Designing a minibinder for an archaeal HPt domain protein

The target is an HPt domain-containing protein from the TACK group of archaea, and the sequence used here may be just one domain of it.

Target sequence: MSLVSKKETEEFLETLFRNRLTEAERILQQLTEKYPEDSRYLHALRGIYLSYVGEDKDSLLHTIYTNEIHRKNIRKIAEHFKTLEGLLGLNDRFFQAWQTVLSLVDKLPEPQKIKPQQTSYT

The starting design is a helical minibinder of 68 residues: SDEEKLKEIAKKLSKIAEISEETMRKILEAVRSFEDKDMRLLILFSLAPNREGRRRLKEIVEDFLEEN

Co-folded model of the target and the binder:
Amino acid sequence: MSLVSKKETEEFLETLFRNRLTEAERILQQLTEKYPEDSRYLHALRGIYLSYVGEDKDSLLHTIYTNEIHRKNIRKIAEHFKTLEGLLGLNDRFFQAWQTVLSLVDKLPEPQKIKPQQTSYT
Amino acid sequence: SDEEKLKEIAKKLSKIAEISEETMRKILEAVRSFEDKDMRLLILFSLAPNREGRRRLKEIVEDFLEEN
């Protein structure tokens, strides 16, 4: 069984956060083709892509980078996803994807489209 | 009525999140048990695939989360 790796997840997120949107979408498409059985994991990553591109301030992605309290509580957020995964019979790749993403936050570059304090000029 | 509301909410959210009604019901019950009330809506938002899905999810769950 072939599953999306943590390294492939990190590569996608780095590309996305550096605002290389076309390349990030290409990576998602390549991962989708390479891992047809890992659709729940890729559903989570595609949701992240869409929330980043659309600058959706209500999304979990935006919240962890713009809200200092939630940014400091990333481990607790990840624990909630682990609890949900355990309740649903383990191996739910959507919740595993979020645990992986949250574990990478400290290693990833700051997302260019997501700022906690916006400048007053365009 | 609480169980009926839970089933109705789970039915609506399962279509947004594209998971089974049974799975969604289990998620809703687990989220309600979290001591960290600030995280409840945040976790549920992660299940919606896009901005429109999150908007609809918020409308569906606001009364549910406030009652508990």
């Amino acid at each position: 069984m072939s599953l999306v790796s943590k390294k492939e997840t990190e590569e996608f997120l780095e590309t996305l956060f550096r605002n290389r949107l076309t390349e990030a979408e290409r990576i998602l498409q390549q991962l989708t083709e390479k891992y047809p059985e890992d659709s729940r994991y890729l559903h989570a990553l595609r949701g992240i892509y869409l929330s980043y591109v659309g600058e959706d301030k209500d999304s979990l992605l935006h919240t962890i980078y713009t809200n200092e309290i939630h940014r400091k509580n990333i481990r607790k957020i990840a624990e909630h996803f682990k609890t949900l995964e355990g309740l649903l019979g383990l191996n739910d790749r959507f919740f595993q994807a979020w645990q992986t993403v949250l574990s990478l936050v400290d290693k990833l570059p700051e997302p260019q489209k997501i700022k906690p304090q916006q400048t007053s000029y365009t | 009525s609480d169980e009926e509301k839970l089933k109705e909410i789970a039915k609506k959210l399962s279509k947004i999140a594209e998971i089974s009604e049974e799975t969604m019901r289990k998620i809703l019950e687990a989220v309600r048990s979290f001591e960290d009330k600030d995280m409840r809506l945040l976790i549920l938002f992660s299940l919606a695939p896009n901005r429109e899905g999150r908007r609809r999810l918020k409308e569906i769950v606001e009364d549910f989360l406030e009652e508990n």

The site on the target is mostly helical. It includes the hydrophobic Leu60, Ile77, Phe81, Leu84, Phe94, Phe95 and Trp98, along with His70, His80 and an acidic loop bearing Asp56 and Asp58. Every structure and binding effect described here is computed, and nothing has been measured.

Each mutant is built from the best design so far and compared with it. Edited residues always belong to the binder, and the residues they touch belong to the target.

The first mutant changes glutamate 18 to arginine, at a loop position with no steady target contact. Predicted binding is unchanged, and the edit is dropped. Arginine finds no partner either, which probably explains why reversing the charge matters so little.

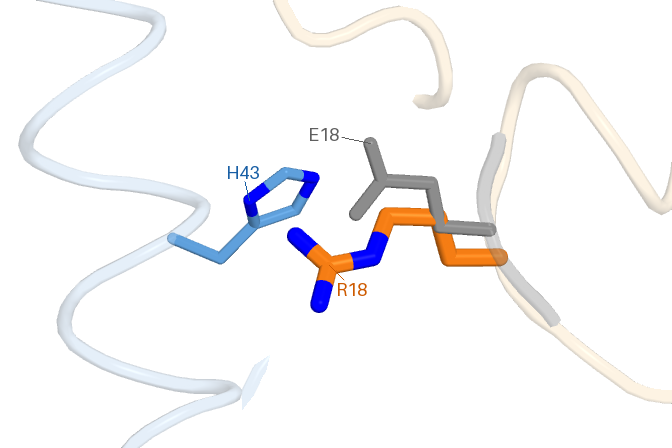
Glutamate 18 to arginine near target His43, with the old side chain gray, the new one orange and the target blue. These views use one predicted model apiece and draw its polar contacts as dashes; the text goes by what most predictions agree on, which may be fewer bonds.

Next comes serine 46 to threonine in helix 3, where the serine rests against Leu60, Phe81 and Trp98. The edit is predicted to boost binding greatly and is kept. Threonine holds those contacts and adds Phe94, so its extra methyl group likely fills space in a hydrophobic pocket. Elsewhere, binder Val31 now meets Leu84, and binder Arg54 gains a salt bridge to Asp58.

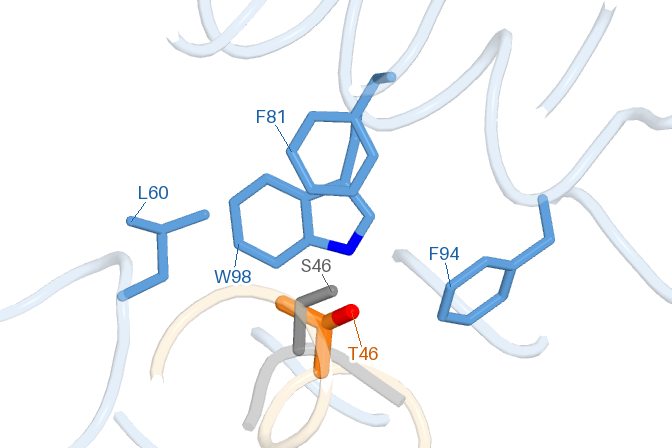
Serine 46 to threonine among target Leu60, Phe81, Phe94 and Trp98.

The third mutant combines valine 31 to alanine, aspartate 36 to histidine, methionine 39 to isoleucine and arginine 54 to lysine. Val31 touches Leu84, Asp36 has no steady partner, Met39 lies against His70 and Ile77, and Arg54 pairs with Asp56 and Asp58. It ranks lower. Ile39 preserves its contacts, but Ala31 falls short of Leu84 and Lys54 keeps only the Asp56 salt bridge. Either loss could contribute.

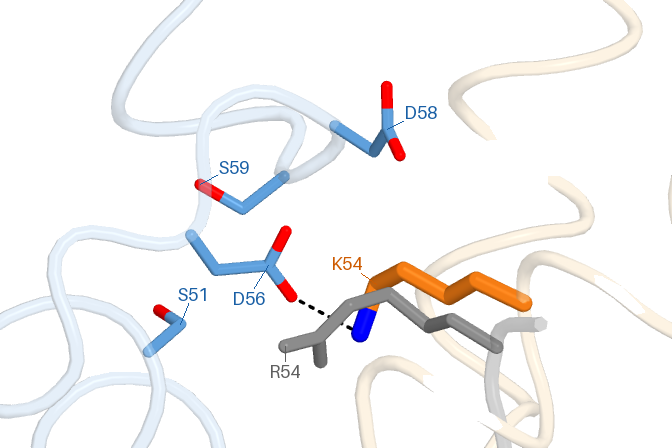
Arginine 54 to lysine beside target Asp56 and Asp58.

Another set changes isoleucine 19 to methionine, methionine 39 to leucine, phenylalanine 45 to glutamine and arginine 51 to lysine. Beforehand, Ile19 grazes Arg40, Met39 meets His70 and Ile77, Phe45 leans on Asp58, and Arg51 bonds to Asp56 and the Gly54 backbone. The mutant ranks higher, and all four edits carry forward. Met19 and Leu39 keep the same partners, Gln45 only brushes Asp58, and Lys51 rests on Asp56 without a salt bridge. Removing an oily ring from beside an acid may help, but the contacts offer no clear explanation.

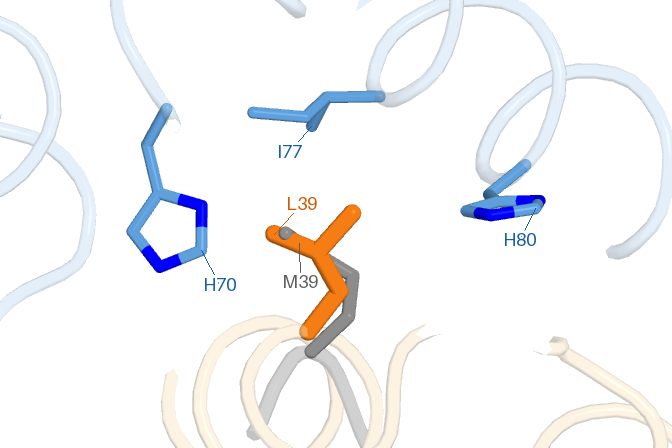
Methionine 39 to leucine with target His70, Ile77 and His80.

Within helix 3, leucine 39 to methionine is paired with threonine 46 to tyrosine. Leu39 touches His70 and Ile77, while Thr46 sits against Leu60, Phe94 and Trp98. Predicted binding diminishes sharply, and the binder can no longer be placed reliably on the target. Since methionine was accommodated earlier, the likelier cause is a tyrosine too large for the pocket.

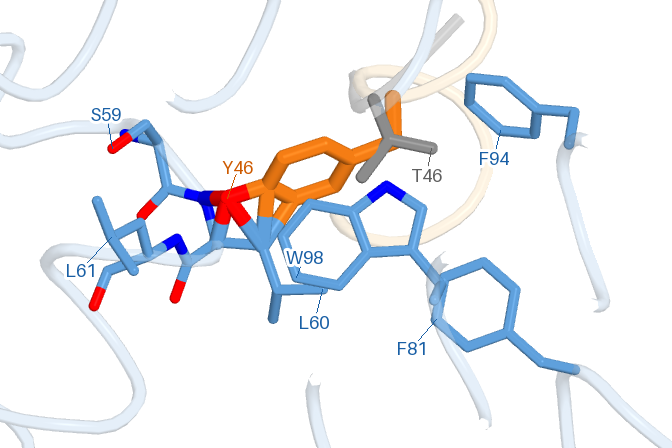
Threonine 46 to tyrosine among target Leu60, Phe81, Phe94 and Trp98.

Lysine 12 to arginine in helix 1 and glycine 53 to serine in helix 4 alter residues with no lasting target contact. The ranking holds level, and neither edit is kept. Both new side chains also stay clear of the target.

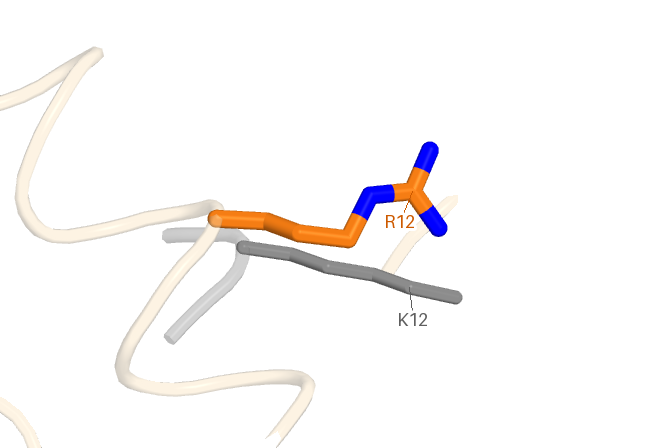
Lysine 12 to arginine, with no target residue close enough to draw.

Aspartate 38 to glutamate lengthens a helix 3 residue that just reaches His70. The mutant ranks about the same and is set aside. Glutamate does form a hydrogen bond to His70, but such a bond may gain little over those both residues could make with water.

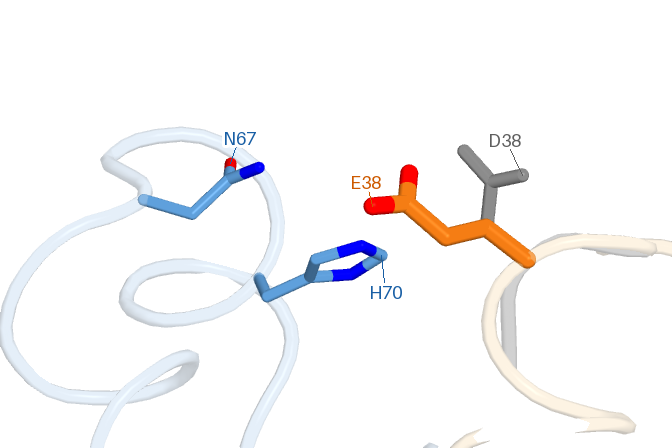
Aspartate 38 to glutamate near target Asn67 and His70.

The next mutant carries threonine 23 to glutamine, phenylalanine 34 to isoleucine, leucine 39 to glutamine and leucine 47 to alanine. Thr23 touches Leu88, Phe34 covers His80 and Leu84, Leu39 meets His70 and Ile77, and Leu47 lies against Phe94 and Phe95. It ranks far lower. Gln39 trades His70 for a hydrogen bond to His80, Ile34 loses Leu84, and Ala47 merely skims Phe94. Lost hydrophobic packing plausibly outweighs the new bond.

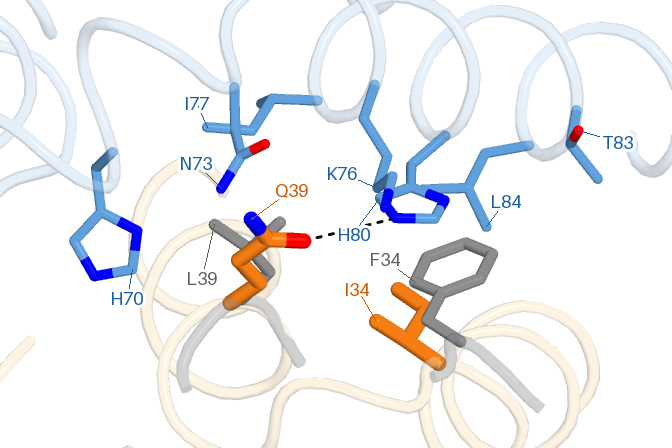
Leucine 39 to glutamine and phenylalanine 34 to isoleucine, with target His70, Ile77, His80 and Leu84.

Methionine 19 to phenylalanine, phenylalanine 34 to leucine, glutamine 45 to glutamate and leucine 47 to phenylalanine arrive together. Met19 and Gln45 lightly touch Arg40 and Asp58 respectively, Phe34 sits on His80 and Leu84, and Leu47 on Phe94 and Phe95. The set is predicted to diminish binding greatly. Phe19 settles against Arg40 and Phe47 keeps its aromatic neighbors, but Leu34 loses Leu84 and binder Thr46 loses Phe94. The larger residue at 47 may crowd the pocket, and Glu45 may be repelled by Asp58.

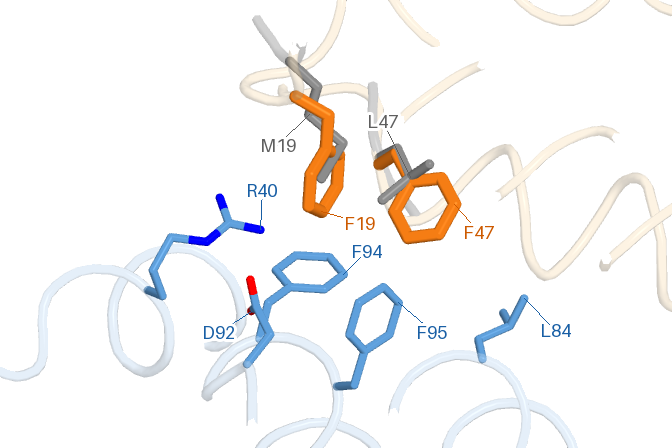
Leucine 47 to phenylalanine and methionine 19 to phenylalanine, with target Arg40, Phe94 and Phe95.

Valine 31 to arginine and arginine 54 to asparagine replace a helix 2 contact with Leu84 and a helix 4 salt bridge to Asp56. This mutant ranks much lower and yields no trustworthy model of the complex. A long, charged side chain may suit Leu84 poorly, and neutral asparagine cannot form a salt bridge, but there are no contacts to confirm either cause.

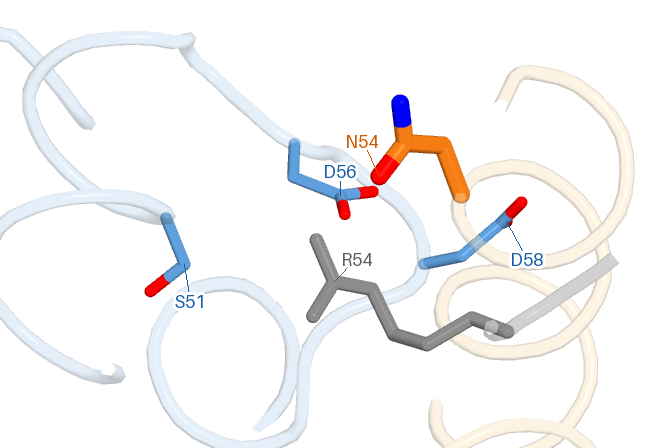
Arginine 54 to asparagine, overlaid on the earlier design's pose, near target Ser51, Asp56 and Asp58.

In the loop before helix 3, phenylalanine 34 to alanine accompanies aspartate 36 to glutamate. Phe34 lies across His80 and Leu84, and Asp36 brushes His70 and Lys76. The ranking falls steeply. Glu36 gains a salt bridge to Lys76, but Ala34 hardly reaches His80 and misses Leu84, suggesting that the charge pair cannot make up for the ring.

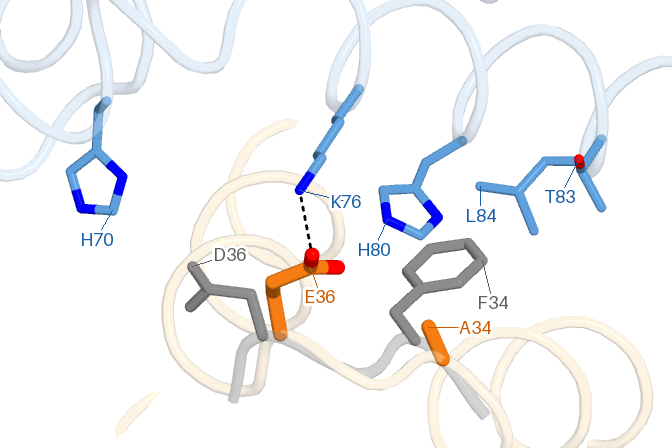
Phenylalanine 34 to alanine and aspartate 36 to glutamate, with target Lys76, His80 and Leu84.

Threonine 46 to methionine is a lone edit in the pocket formed by target Leu60, Phe94 and Trp98. It is predicted to diminish binding severely. Methionine adds Phe81 and Phe95 to its neighbors, yet binder Thr23 loses Leu88 and binder Leu39 loses His70. The longer side chain probably shifts the binder, gaining local contact at the expense of the overall fit.

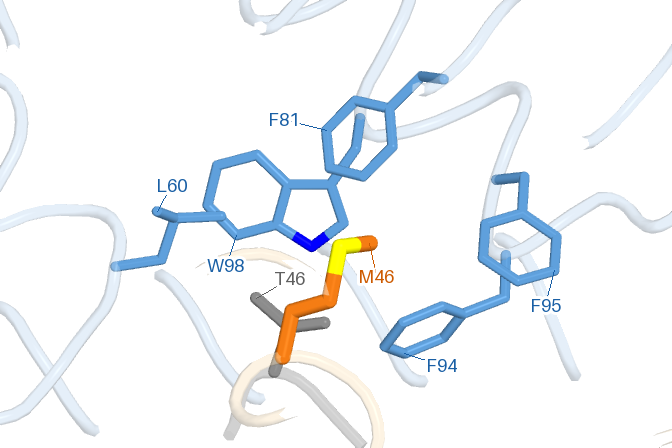
Threonine 46 to methionine among target Leu60, Phe81, Phe94, Phe95 and Trp98.

Phenylalanine 34 to tyrosine, over His80 and Leu84, comes with leucine 39 to valine, against His70 and Ile77. The pair ranks far lower. Tyr34 hydrogen bonds to the His80 backbone but leaves Leu84, while the shorter Val39 loses Ile77 and only grazes the histidines. Again, a polar bond seems a poor exchange for hydrophobic packing.

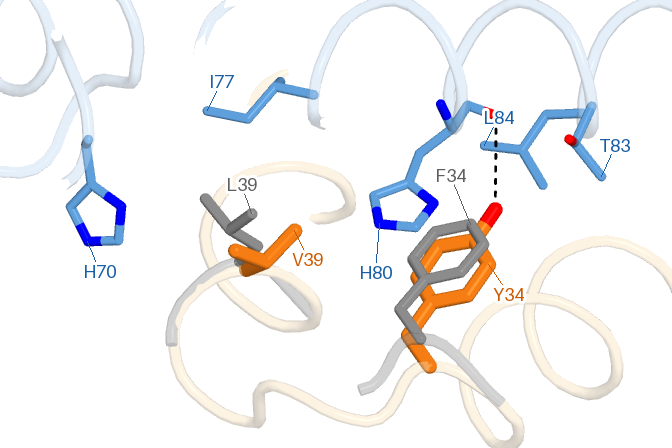
Phenylalanine 34 to tyrosine and leucine 39 to valine, with target His70, Ile77, His80 and Leu84.

The following mutant makes glutamate 18 to glycine and arginine 54 to lysine. Glu18 has no steady partner, and Arg54 forms a salt bridge with Asp56. Together the edits are predicted to boost binding, giving a new best design so far. Gly18 stays off the target, Lys54 only skims Ser51 and Asp56, and binder Ile27 regains an earlier contact with Phe95. Glycine might let the loop relax, though neither edit can be credited alone.

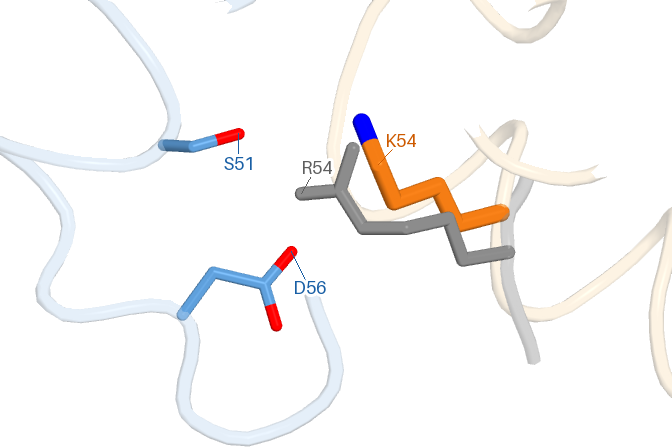
Arginine 54 to lysine near target Ser51 and Asp56.

Next are valine 31 to methionine, aspartate 36 to asparagine, leucine 42 to tyrosine and leucine 47 to tryptophan. Val31 touches Leu84, Asp36 grazes His70, Leu42 rests on Leu60 and Thr63, and Leu47 on Phe94 and Phe95. Predicted binding is greatly diminished. Tyr42 spreads to Asp58 and His70, and Trp47 reaches Leu84, while Met31 nearly loses Leu84 and binder Ile27 loses Phe95. The bulky tryptophan may be displacing its neighbors.

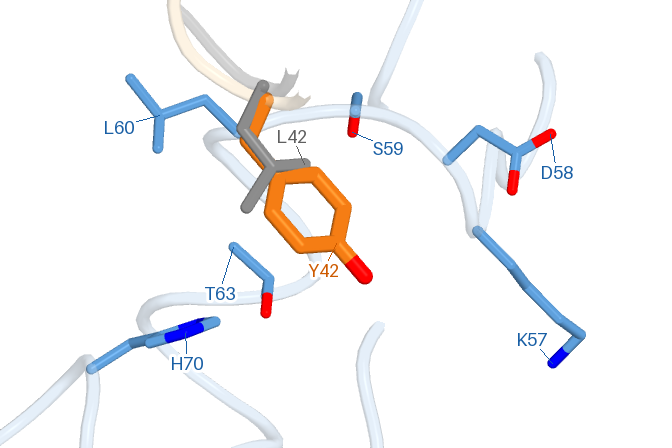
Leucine 42 to tyrosine with target Asp58, Leu60, Thr63 and His70.

Leucine 42 to tyrosine appears again, now with alanine 30 to isoleucine in helix 2. Leu42 meets Leu60 and Thr63, and Ala30 meets Leu87. The ranking is essentially unchanged, so neither edit stays. Tyr42 adds Asp58, Ser59 and His70, and Ile30 picks up Leu84 as binder Val31 loses it. Tyrosine seems tolerable here, which points to the other edits as the previous mutant's problem.

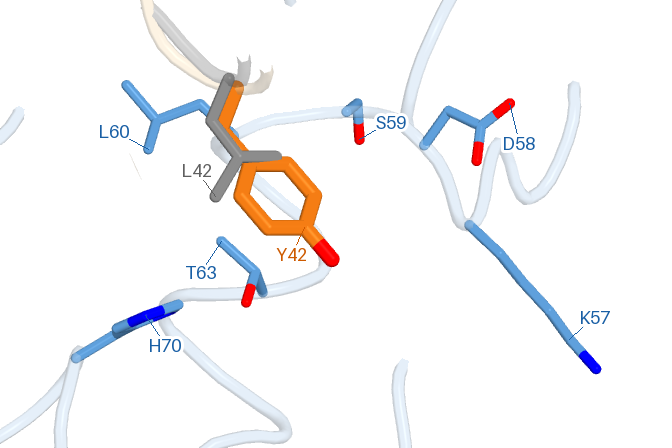
Leucine 42 to tyrosine beside target Asp58, Ser59, Leu60, Thr63 and His70.

Aspartate 38 to glutamate returns alongside valine 61 to alanine in helix 4. Asp38 lightly touches His70, and Val61 has no steady target contact. This mutant ranks higher, and both edits are kept. Glu38 hydrogen bonds to His70, while Ala61 remains off the interface. Glutamate alone made no difference earlier, so the gain may depend on Ala61 or on the edits adopted since.

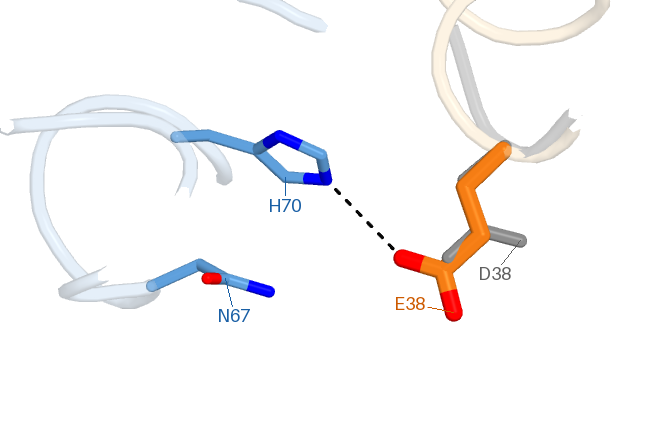
Aspartate 38 to glutamate with target Asn67 and His70.

Alanine 30 to methionine and asparagine 50 to aspartate alter a residue that brushes Leu84 and Leu87 and a loop residue with no partner. Predicted binding stays level, and the edits are dropped. Met30 lies against Thr83, Leu84 and Leu87, and Asp50 remains free. The contacts do not explain why the added packing brings no gain.

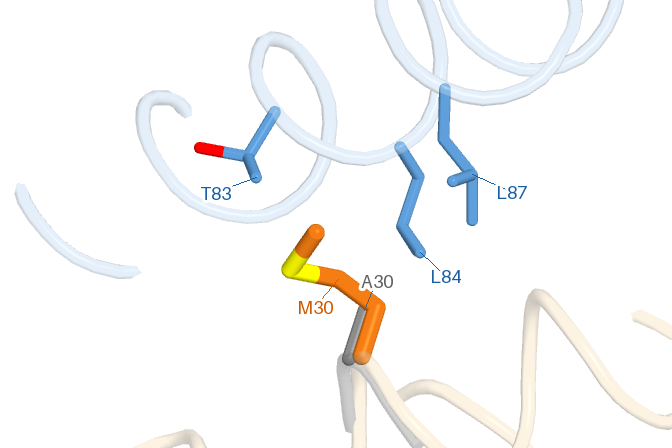
Alanine 30 to methionine with target Thr83, Leu84 and Leu87.

Methionine 19 to isoleucine and threonine 46 to serine restore two starting residues. Met19 grazes Arg40 and Leu88, and Thr46 touches Leu60, Phe94 and Trp98. The mutant ranks far lower. Ile19 still skims Arg40, but Ser46 keeps only Trp98, and binder Leu42 loses Leu60. Given the earlier lone edit from serine to threonine, the missing methyl group is the likely cause.

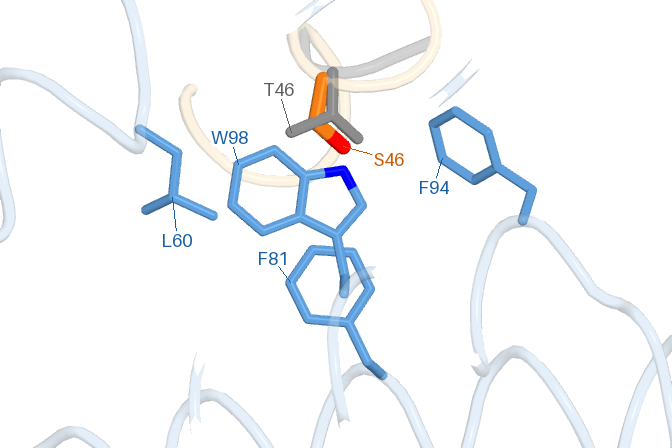
Threonine 46 to serine among target Leu60, Phe81, Phe94 and Trp98.

The best design overall is the one that gained Glu38 and Ala61, on top of Gly18, Met19, Leu39, Gln45, Thr46, Lys51 and Lys54. It ranks far higher than the start, and its interface is predicted with confidence.

Final sequence: SDEEKLKEIAKKLSKIAGMSEETMRKILEAVRSFEDKELRLLILQTLAPNKEGKRRLKEIAEDFLEEN

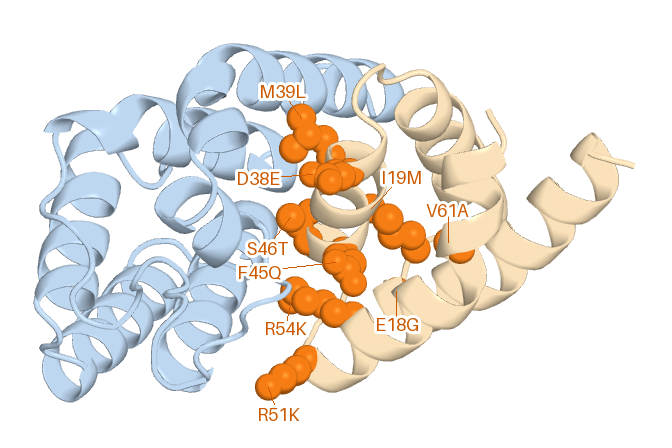
The whole final complex, with the target pale blue, the binder pale orange and side chains that differ from the start as orange spheres.

The predictions favor a binder that lays closely fitted, mostly hydrophobic side chains along helix 3. The clearest preference is threonine at 46, facing target Leu60, Phe94 and Trp98, where serine appears too small and methionine and tyrosine too large. Around it, binder Leu39 meets His70 and Ile77, Leu42 meets Leu60 and Thr63, Ile43 meets His80 and Phe81, and Leu47 meets Phe94 and Phe95. Binder Phe34 and Val31 cover Leu84, and Thr23 reaches Leu88. Among the polar contacts, binder Glu38 bonds to His70 and Lys51 rests by Asp56, though salt bridges to that loop seem dispensable.

Mutants with several edits give less certain evidence, but they favor keeping phenylalanine at 34, valine at 31 and leucine at 39 and 47, with some room for tyrosine at 42. The predictions argue against overfilling the aromatic pocket, shrinking the hydrophobic side chains around it, or giving up their packing for a new hydrogen bond or salt bridge.